A nanobody against a hydrogenase maturation protease

The target is a hydrogenase maturation protease, a type of enzyme that trims the large subunit of a nickel-iron hydrogenase during its assembly.

Target sequence: MKEENNFNIFIIGIGNENRKDDAIGIKVISVLEKMALSGVQLIKIQDDITDLLNLWANARLVILIDAVISDNPPGTIIRIDANDLSSFKSIKTTSTHSLSIINLIQLAKILGTLPEKLIFYGIEIKNKDLGFGIDEKVEKSIKKLVSQILLEINQISYSSLKPKGWLFVSHMP

Starting nanobody: QVQLVESGGGLVQAGGSLRLSCAASGSLEDALKLGWYRQAPGKQRELVAAIYVVGRTKYADSVKGRFTLSRDNAKNTVYLQMNSLKPEDTAVYYCNVFEEEDYWGQGTQVTVSS

The predicted pose of the binder on its target:
Amino acid sequence: MKEENNFNIFIIGIGNENRKDDAIGIKVISVLEKMALSGVQLIKIQDDITDLLNLWANARLVILIDAVISDNPPGTIIRIDANDLSSFKSIKTTSTHSLSIINLIQLAKILGTLPEKLIFYGIEIKNKDLGFGIDEKVEKSIKKLVSQILLEINQISYSSLKPKGWLFVSHMP
Amino acid sequence: QVQLVESGGGLVQAGGSLRLSCAASGSLEDALKLGWYRQAPGKQRELVAAIYVVGRTKYADSVKGRFTLSRDNAKNTVYLQMNSLKPEDTAVYYCNVFEEEDYWGQGTQVTVSS
Repeated sequence: MKEENNFNIFIIGIGNENRKDDAIGIKVISVLEKMALSGVQLIKIQDDITDLLNLWANARLVILIDAVISDNPPGTIIRIDANDLSSFKSIKTTSTHSLSIINLIQLAKILGTLPEKLIFYGIEIKNKDLGFGIDEKVEKSIKKLVSQILLEINQISYSSLKPKGWLFVSHMP
Repeated sequence: QVQLVESGGGLVQAGGSLRLSCAASGSLEDALKLGWYRQAPGKQRELVAAIYVVGRTKYADSVKGRFTLSRDNAKNTVYLQMNSLKPEDTAVYYCNVFEEEDYWGQGTQVTVSS
């Protein structure tokens, strides 16, 4: 049985493995699972995002990873801090799933229940038709995104342990 | 694609030291994770020590304070300094590099006698 609040960092991949490029959020989680990370909870969500508000209510860091369709080339990585939600309106998507996430983030902000830090990572996709396989340009973004996620984790741990006037080592207790 | 060759294993008395080396056929600068795993007979392979691309390190609890992971990017080499060795450290030690997939060496035997 897992401890419920060991280290409240959640990395959540959202997508559908049966819809080509729309599997990208799930695939990023699969890569992270192979990395033997400590102090993080890795979650895959395909259909039901209604539990996100409960999940992140007391979290220090939530990273959401989802496919987006906008005017950017496939594989483009879009990073949005929850405090900059005005940037979400520039992301056009055909997925009701992404709109539901944006609405949940806005609701949590109004209710004052956002986690300490919430980052949305959108990966521009090309094809979400039924089937398997991810476009090469979209798949190449995985390594870059994983590196960015590791930076987010490292920085939140470092910030929380940093007293004023000190330089912290990158290692987390 | 990346080939890994471990060396430095052997037989050592409890309390002794060994230094494992892992030479890589290519650059290690872009690896997302690199380090060492070990597998004792009848047990699953376990992480011993890792360096992640952001510089963060992780050690198994059983080896903290005794083992030190380091790397030399110019030589494409990863090292594991193992001090204060115990019989329970006896295992095959595998070098690991992760980029888009895991790459493993063939393993080097470390045997710690009491």

The site spans two helical stretches of the target, one bearing Val31, Lys34 and Met35 and the other running from Lys143 to Ser157, together with the loop of Ala36, Leu37 and Ser38. Numbering is sequential along each chain and follows no antibody scheme. All structures and binding outcomes here are computer predictions, not measurements. Each candidate is made from the incumbent, the best design so far, and compared with it. Substitutions are always in the nanobody.

What does p.Leu32Arg do in CDR1, where the leucine rests against the target's Lys143 and Val146? Predicted affinity decreases sharply, and the candidate has no dependable placement on the target. Arginine probably suits this spot poorly because it brings a positive charge next to a lysine and gives up a compact nonpolar contact.

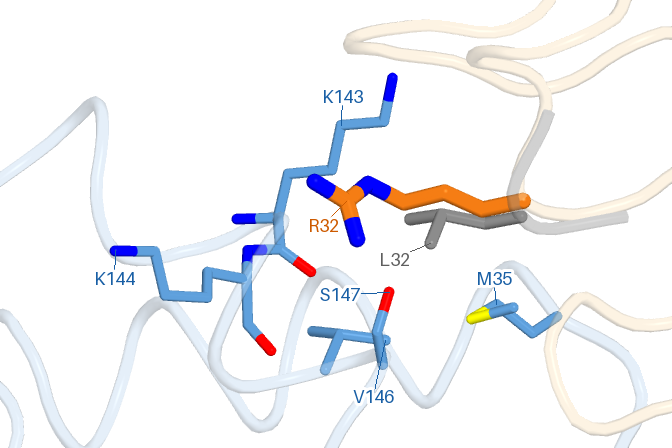
The p.Leu32Arg variant is overlaid on the incumbent's pose near target Lys143 and Val146, with the old side chain gray, the new one orange and target residues blue. Only one of the repeated predictions is pictured each time, with dashes for its possible hydrogen bonds; only those that persist from model to model count as bonds in the text.

How does p.Thr57Ile fare, at a CDR2 position with no consistent hold on the target? Computed binding is about the same, so the incumbent stays. The isoleucine finds no lasting partner either. The pose shifts and the nanobody's Arg56 gains a hydrogen bond to target Asn154, but this brings no net benefit.

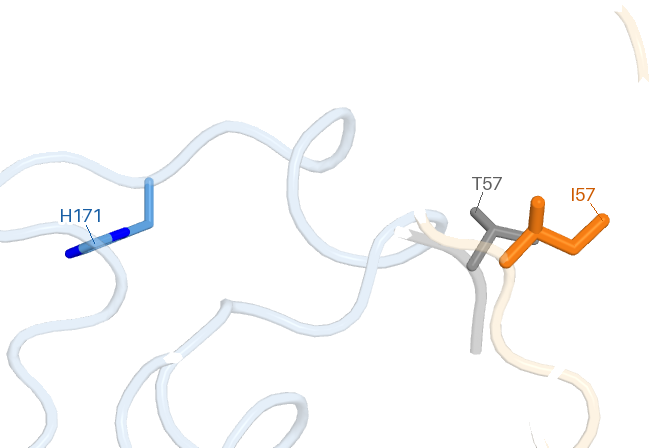
The p.Thr57Ile substitution is shown with target His171.

What follows from p.Lys58Val, when this CDR2 lysine hydrogen-bonds to the backbone of target Ala36 and both bonds to and lies against Ser38? Computed binding goes down, and the model cannot settle on a complex. Valine is short and its side chain cannot form hydrogen bonds, so it likely leaves the polar groups of this target loop without a partner.

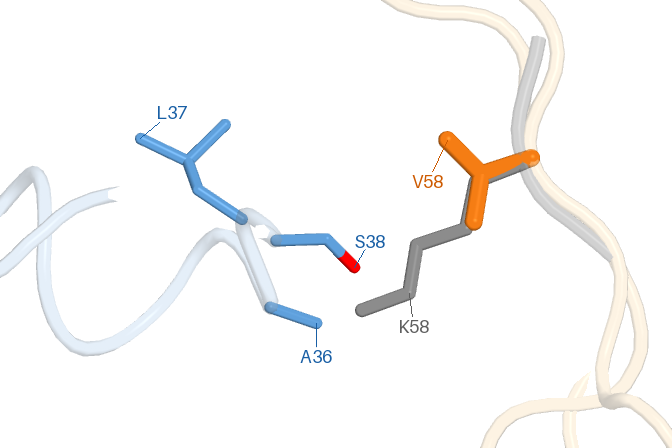
The p.Lys58Val variant is overlaid on the incumbent's pose beside target Ala36, Leu37 and Ser38.

And p.Lys33Trp, replacing a CDR1 lysine that hydrogen-bonds to the backbone of target Lys34 and lies along Met35? The result is a large decrease in predicted affinity, with no trustworthy pose. Lysine can lay its carbon chain against methionine while its tip reaches a backbone carbonyl. A broad, rigid indole probably cannot do both in that space.

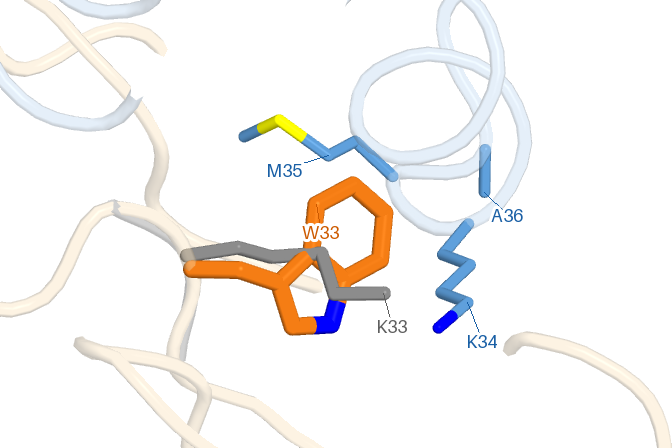
The p.Lys33Trp variant is overlaid on the incumbent's pose near target Lys34, Met35 and Ala36.

What happens when p.Lys33Val, p.Val53Thr, p.Lys58Phe and p.Phe98Ile come together? Both lysines make the hydrogen bonds just described, Val53 in CDR2 touches target Ser147, and Phe98 in CDR3 covers target Val31, Lys34 and Met35. Computed binding goes down steeply, and the binding mode becomes uncertain. Losing both lysine tips and an aromatic ring could explain this, though no one substitution can be singled out.

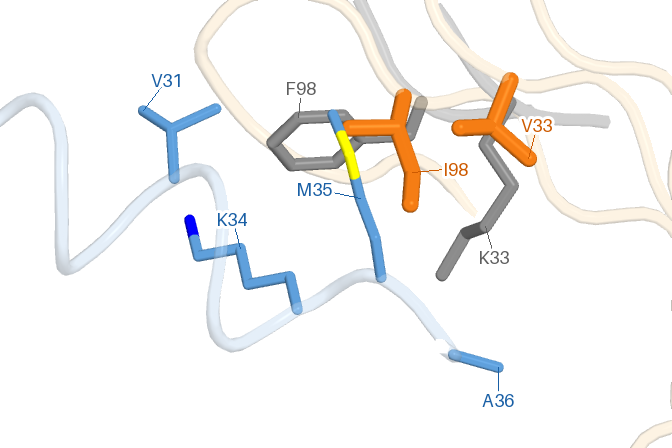
The p.Phe98Ile and p.Lys33Val substitutions are shown with target Val31, Lys34, Met35 and Ala36.

How about p.Leu32Phe, p.Lys33Arg, p.Thr57Ser and p.Phe98Leu? Leu32 meets target Lys143 and Val146, Lys33 and Phe98 share target Lys34 and Met35, and Thr57 has no regular partner. Predicted affinity decreases greatly, leaving no reliable complex to inspect. Each substitution keeps the broad chemical class of its residue, which suggests that shape matters too, at one or more of these positions.

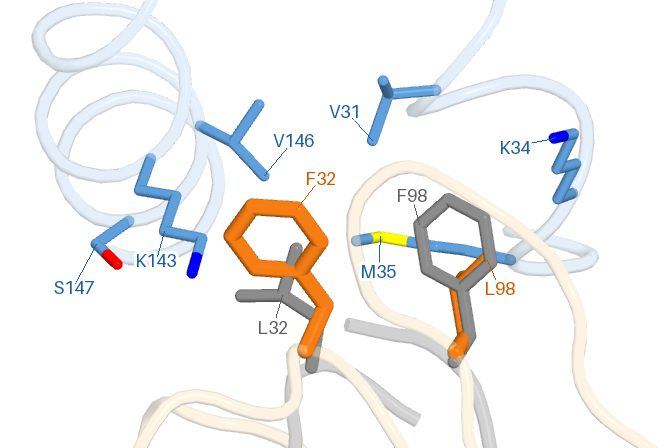
The p.Leu32Phe and p.Phe98Leu substitutions are shown with target Val31, Lys34, Met35, Lys143 and Val146.

What comes of combining p.Asp30Tyr, p.Lys33Val, p.Gly55Ser and p.Asp102Trp? Asp30 in CDR1 uses its own backbone to hydrogen-bond to target Lys143, and Lys33 bonds to the backbone of target Lys34, while Gly55 in CDR2 and Asp102 in CDR3 make no persistent contact. Down goes computed binding, by a wide margin, and the pose is unresolved. The candidate gives up the Lys33 side chain and removes acidic groups from a binder facing target lysines. Either might contribute, as might the change at the glycine.

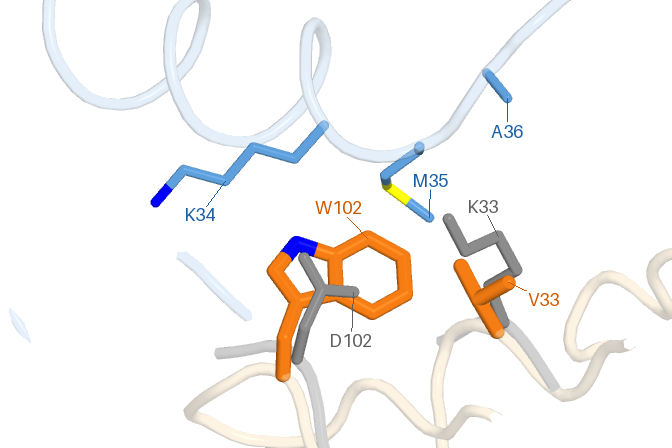
The variant carrying p.Lys33Val and p.Asp102Trp is overlaid on the incumbent's pose near target Lys34, Met35 and Ala36.

Where do p.Asp30Val, p.Leu32Val, p.Gly55Leu and p.Phe98Leu lead? Asp30 and Leu32 engage target Lys143, Leu32 also reaches Val146, Phe98 sits over the Val31 and Met35 patch, and Gly55 is free of regular contacts. Predicted affinity shows a large decrease, with no convincing arrangement of the two proteins. Smaller side chains at 32 and 98 may leave gaps in the nonpolar contact, but their effects cannot be separated from the rest.

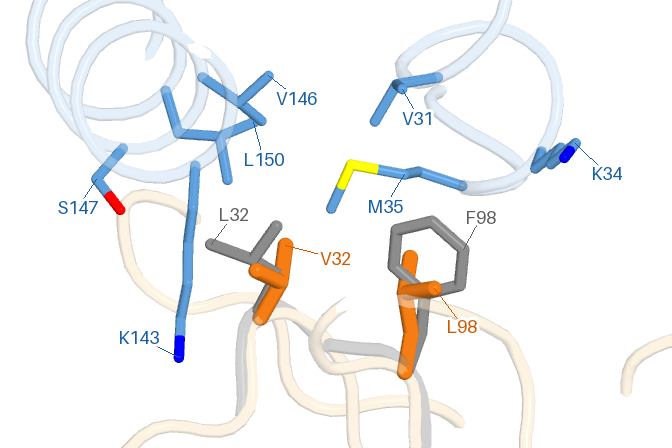
The variant carrying p.Leu32Val and p.Phe98Leu is overlaid on the incumbent's pose near target Val31, Met35, Lys143 and Val146.

What is the effect of p.Tyr52Leu, p.Gly55Ser, p.Arg56Glu and p.Phe98His? Tyr52 in CDR2 hydrogen-bonds to the backbone of target Met35 and Ala36 and leans on Met35 and Leu37. Arg56 only grazes target Ser38, Ile153 and Asn154, Gly55 has no fixed partner, and Phe98 covers target Val31, Lys34 and Met35. Computed binding goes far down, and the model is unsure where the nanobody sits. Leucine lacks the tyrosine's ring and hydroxyl, a plausible cost, although the other substitutions may matter as much.

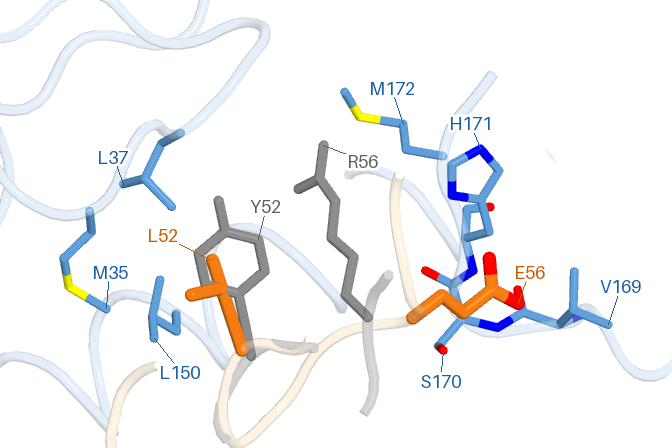
The variant carrying p.Tyr52Leu and p.Arg56Glu is overlaid on the incumbent's pose near target Met35, Leu37, Leu150 and Val169 to Met172.

What does p.Gly55Ser do alone, given that the glycine has no sustained contact with the target? Predicted affinity decreases sharply, and no credible pose emerges. Contacts do not explain this. Glycine may allow a backbone turn that CDR2 needs, or occupy a spot too tight for a side chain. The substitution could by itself account for the losses in the earlier combinations containing it, so those say little about their other members.

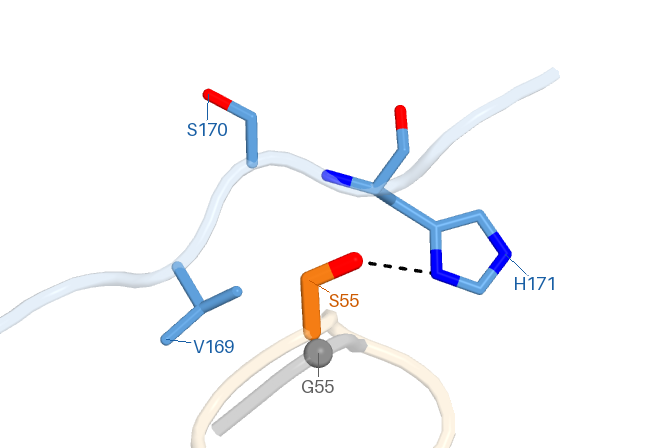
The p.Gly55Ser substitution is shown with target Val169, Ser170 and His171.

How does the set p.Tyr52Phe, p.Val53Ile, p.Phe98Gln and p.Glu99Asp perform? Tyr52 bonds to the target backbone at Met35 and Ala36, Val53 touches Ser147, Phe98 covers the Val31 patch, and Glu99 in CDR3 just brushes target Lys143. Computed binding goes down, without a well-defined complex. The missing hydroxyl at 52 and the missing ring at 98 are reasonable suspects, but neither is tested alone here.

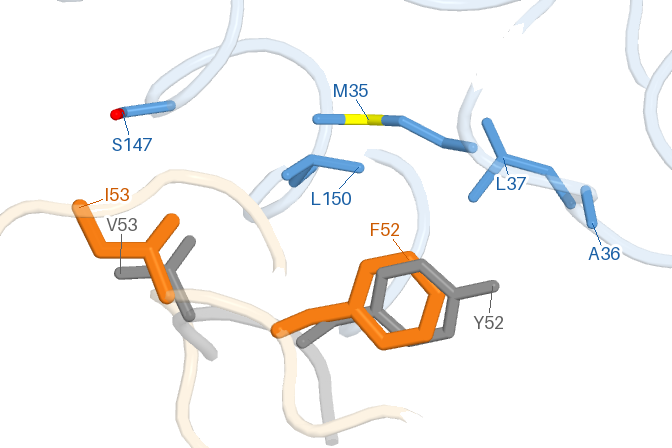
The p.Tyr52Phe and p.Val53Ile substitutions are shown with target Met35, Ala36, Leu37, Ser147 and Leu150.

What about p.Phe98Tyr, adding a hydroxyl to the ring that lies against target Val31, Lys34 and Met35? Predicted affinity increases greatly, and this candidate becomes the incumbent. The tyrosine touches the same residues, and the new contacts appear elsewhere. The nanobody's Glu99 forms a salt bridge with target Lys143, its Asp102 forms one with target Lys34, and its Arg56 hydrogen-bonds to target Asn154. Tyrosine may keep the aromatic fit while settling CDR3 where its acidic groups reach the lysines, though the hydroxyl itself has no evident bonding partner on the target.

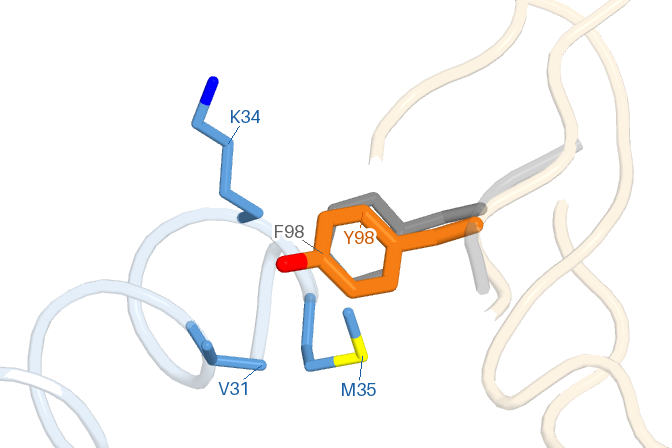
The p.Phe98Tyr substitution is shown with target Val31, Lys34 and Met35.

With Tyr98 in place, what does p.Thr57Ile do to a position that still lacks a regular partner? Computed binding hardly moves, and the substitution is not kept. The isoleucine now rests against target Leu167, outside the main site, but this nonpolar contact apparently adds little.

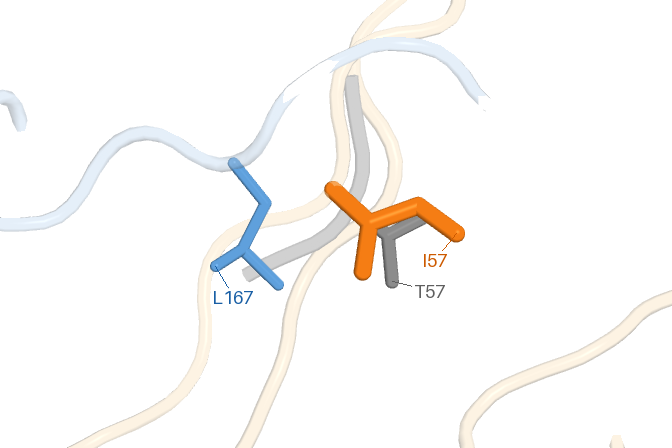
The p.Thr57Ile substitution is shown with target Leu167.

How does p.Lys58Gln compare, where the incumbent's lysine hydrogen-bonds to the backbone of target Ala36 and to Ser38? Computed binding goes up, and Gln58 is carried forward with Tyr98. The glutamine retains those bonds, adds one to the backbone of Ser38, and nestles against Leu37 and Ser38. Its amide can both donate and accept hydrogen bonds, which probably matches this loop better than lysine, a donor only, or the nonpolar valine tried earlier.

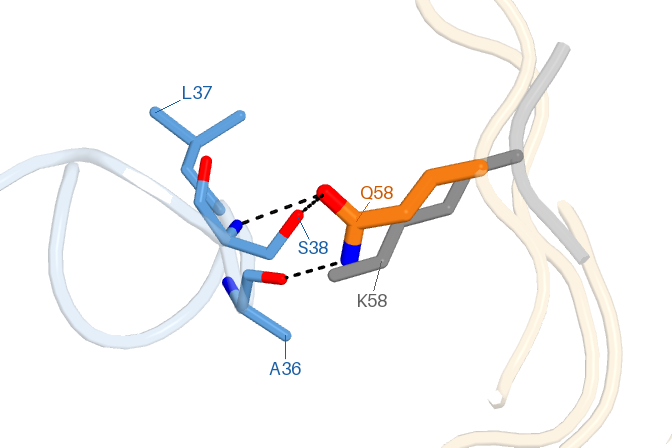
The p.Lys58Gln substitution is shown with target Ala36, Leu37 and Ser38.

What results from p.Lys33Asp, p.Tyr52Arg, p.Tyr98Asn and p.Asp102Gly? Lys33 and Tyr52 bond to the backbone of target Lys34 and Met35 respectively, both join Tyr98 in touching Met35, and Asp102 pairs with the charge of Lys34. There is a large decrease in predicted affinity, and the pose is no longer dependable. The candidate strips aromatic cover from around Met35 and removes a salt bridge, so the cost is probably shared.

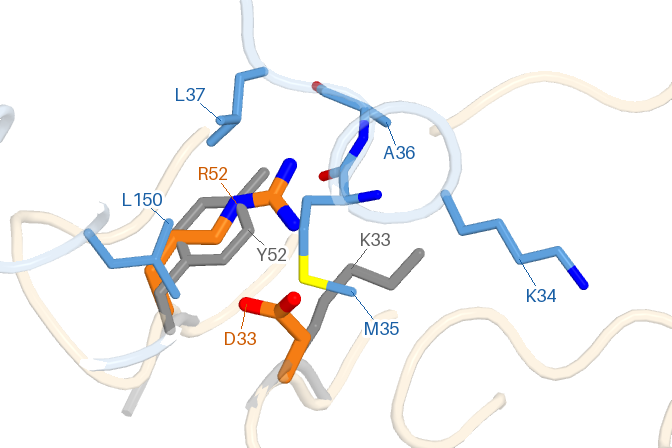
The variant carrying p.Tyr52Arg and p.Lys33Asp is overlaid on the incumbent's pose near target Lys34, Met35, Ala36 and Leu37.

And what of p.Val53Ile, p.Thr57Ile, p.Glu99Asp and p.Asp102Glu? Val53 touches target Ser147, Thr57 has no stable contact, and Glu99 and Asp102 form salt bridges with target Lys143 and Lys34. Predicted affinity increases, and all these substitutions are kept. Ile53 still meets Ser147, Ile57 has no lasting partner, and both salt bridges survive, with the longer Glu102 also lying against Lys34. A closer fit of the acidic side chains may help, but the credit cannot be assigned, and p.Thr57Ile alone was neutral. Since p.Val53Ile and p.Glu99Asp also appeared in a losing combination, their company evidently matters.

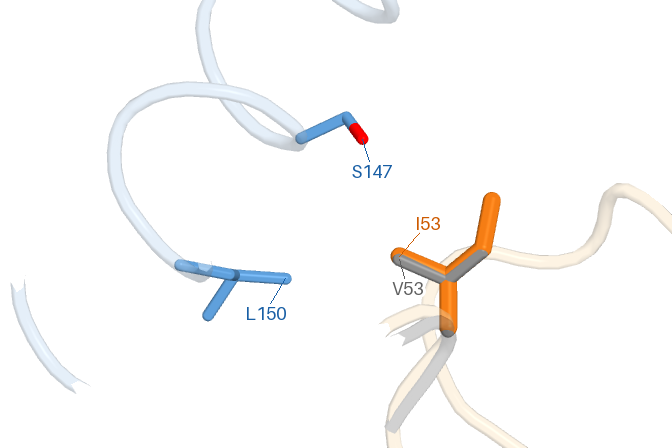
The p.Val53Ile substitution is shown with target Ser147 and Leu150.

This last incumbent is the best design overall. It carries p.Val53Ile, p.Thr57Ile, p.Lys58Gln, p.Phe98Tyr, p.Glu99Asp and p.Asp102Glu, and it has a confidently modelled interface and a predicted affinity far above that of the start.

Final nanobody: QVQLVESGGGLVQAGGSLRLSCAASGSLEDALKLGWYRQAPGKQRELVAAIYIVGRIQYADSVKGRFTLSRDNAKNTVYLQMNSLKPEDTAVYYCNVYDEEEYWGQGTQVTVSS

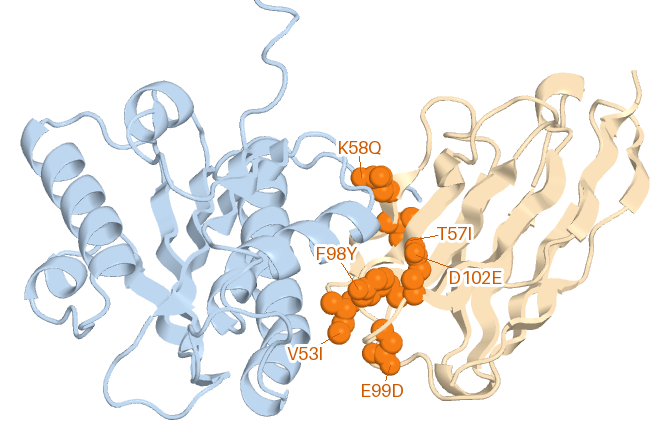
The whole final complex is shown with the target pale blue, the nanobody pale orange and the side chains that differ from the start as orange spheres.

What, then, does this target want from a binder? The predictions favor close cover of target Met35 by the nanobody's Leu32, Lys33, Tyr52 and Tyr98, with Lys33 and Tyr52 also hydrogen-bonding to the target backbone. Tyrosine is preferred over phenylalanine at 98. Along the other helix, the favored design places nonpolar Leu32, Ile53 and Val54 against the stretch from Val146 to Asn154, with the Asp30 backbone bonded to target Lys143. The target loop from Ala36 to Ser38 is best served by an amide at 58, and target Lys143 and Lys34 are met by acidic side chains at 99 and 102. Position 57 seems indifferent to the choice of threonine or isoleucine.

The predictions argue against arginine at 32, tryptophan at 33, valine at 58 and serine in place of Gly55, even though that glycine makes no regular contact. They also disfavor removing the aromatic rings at 52 and 98, although that evidence comes only from combined substitutions.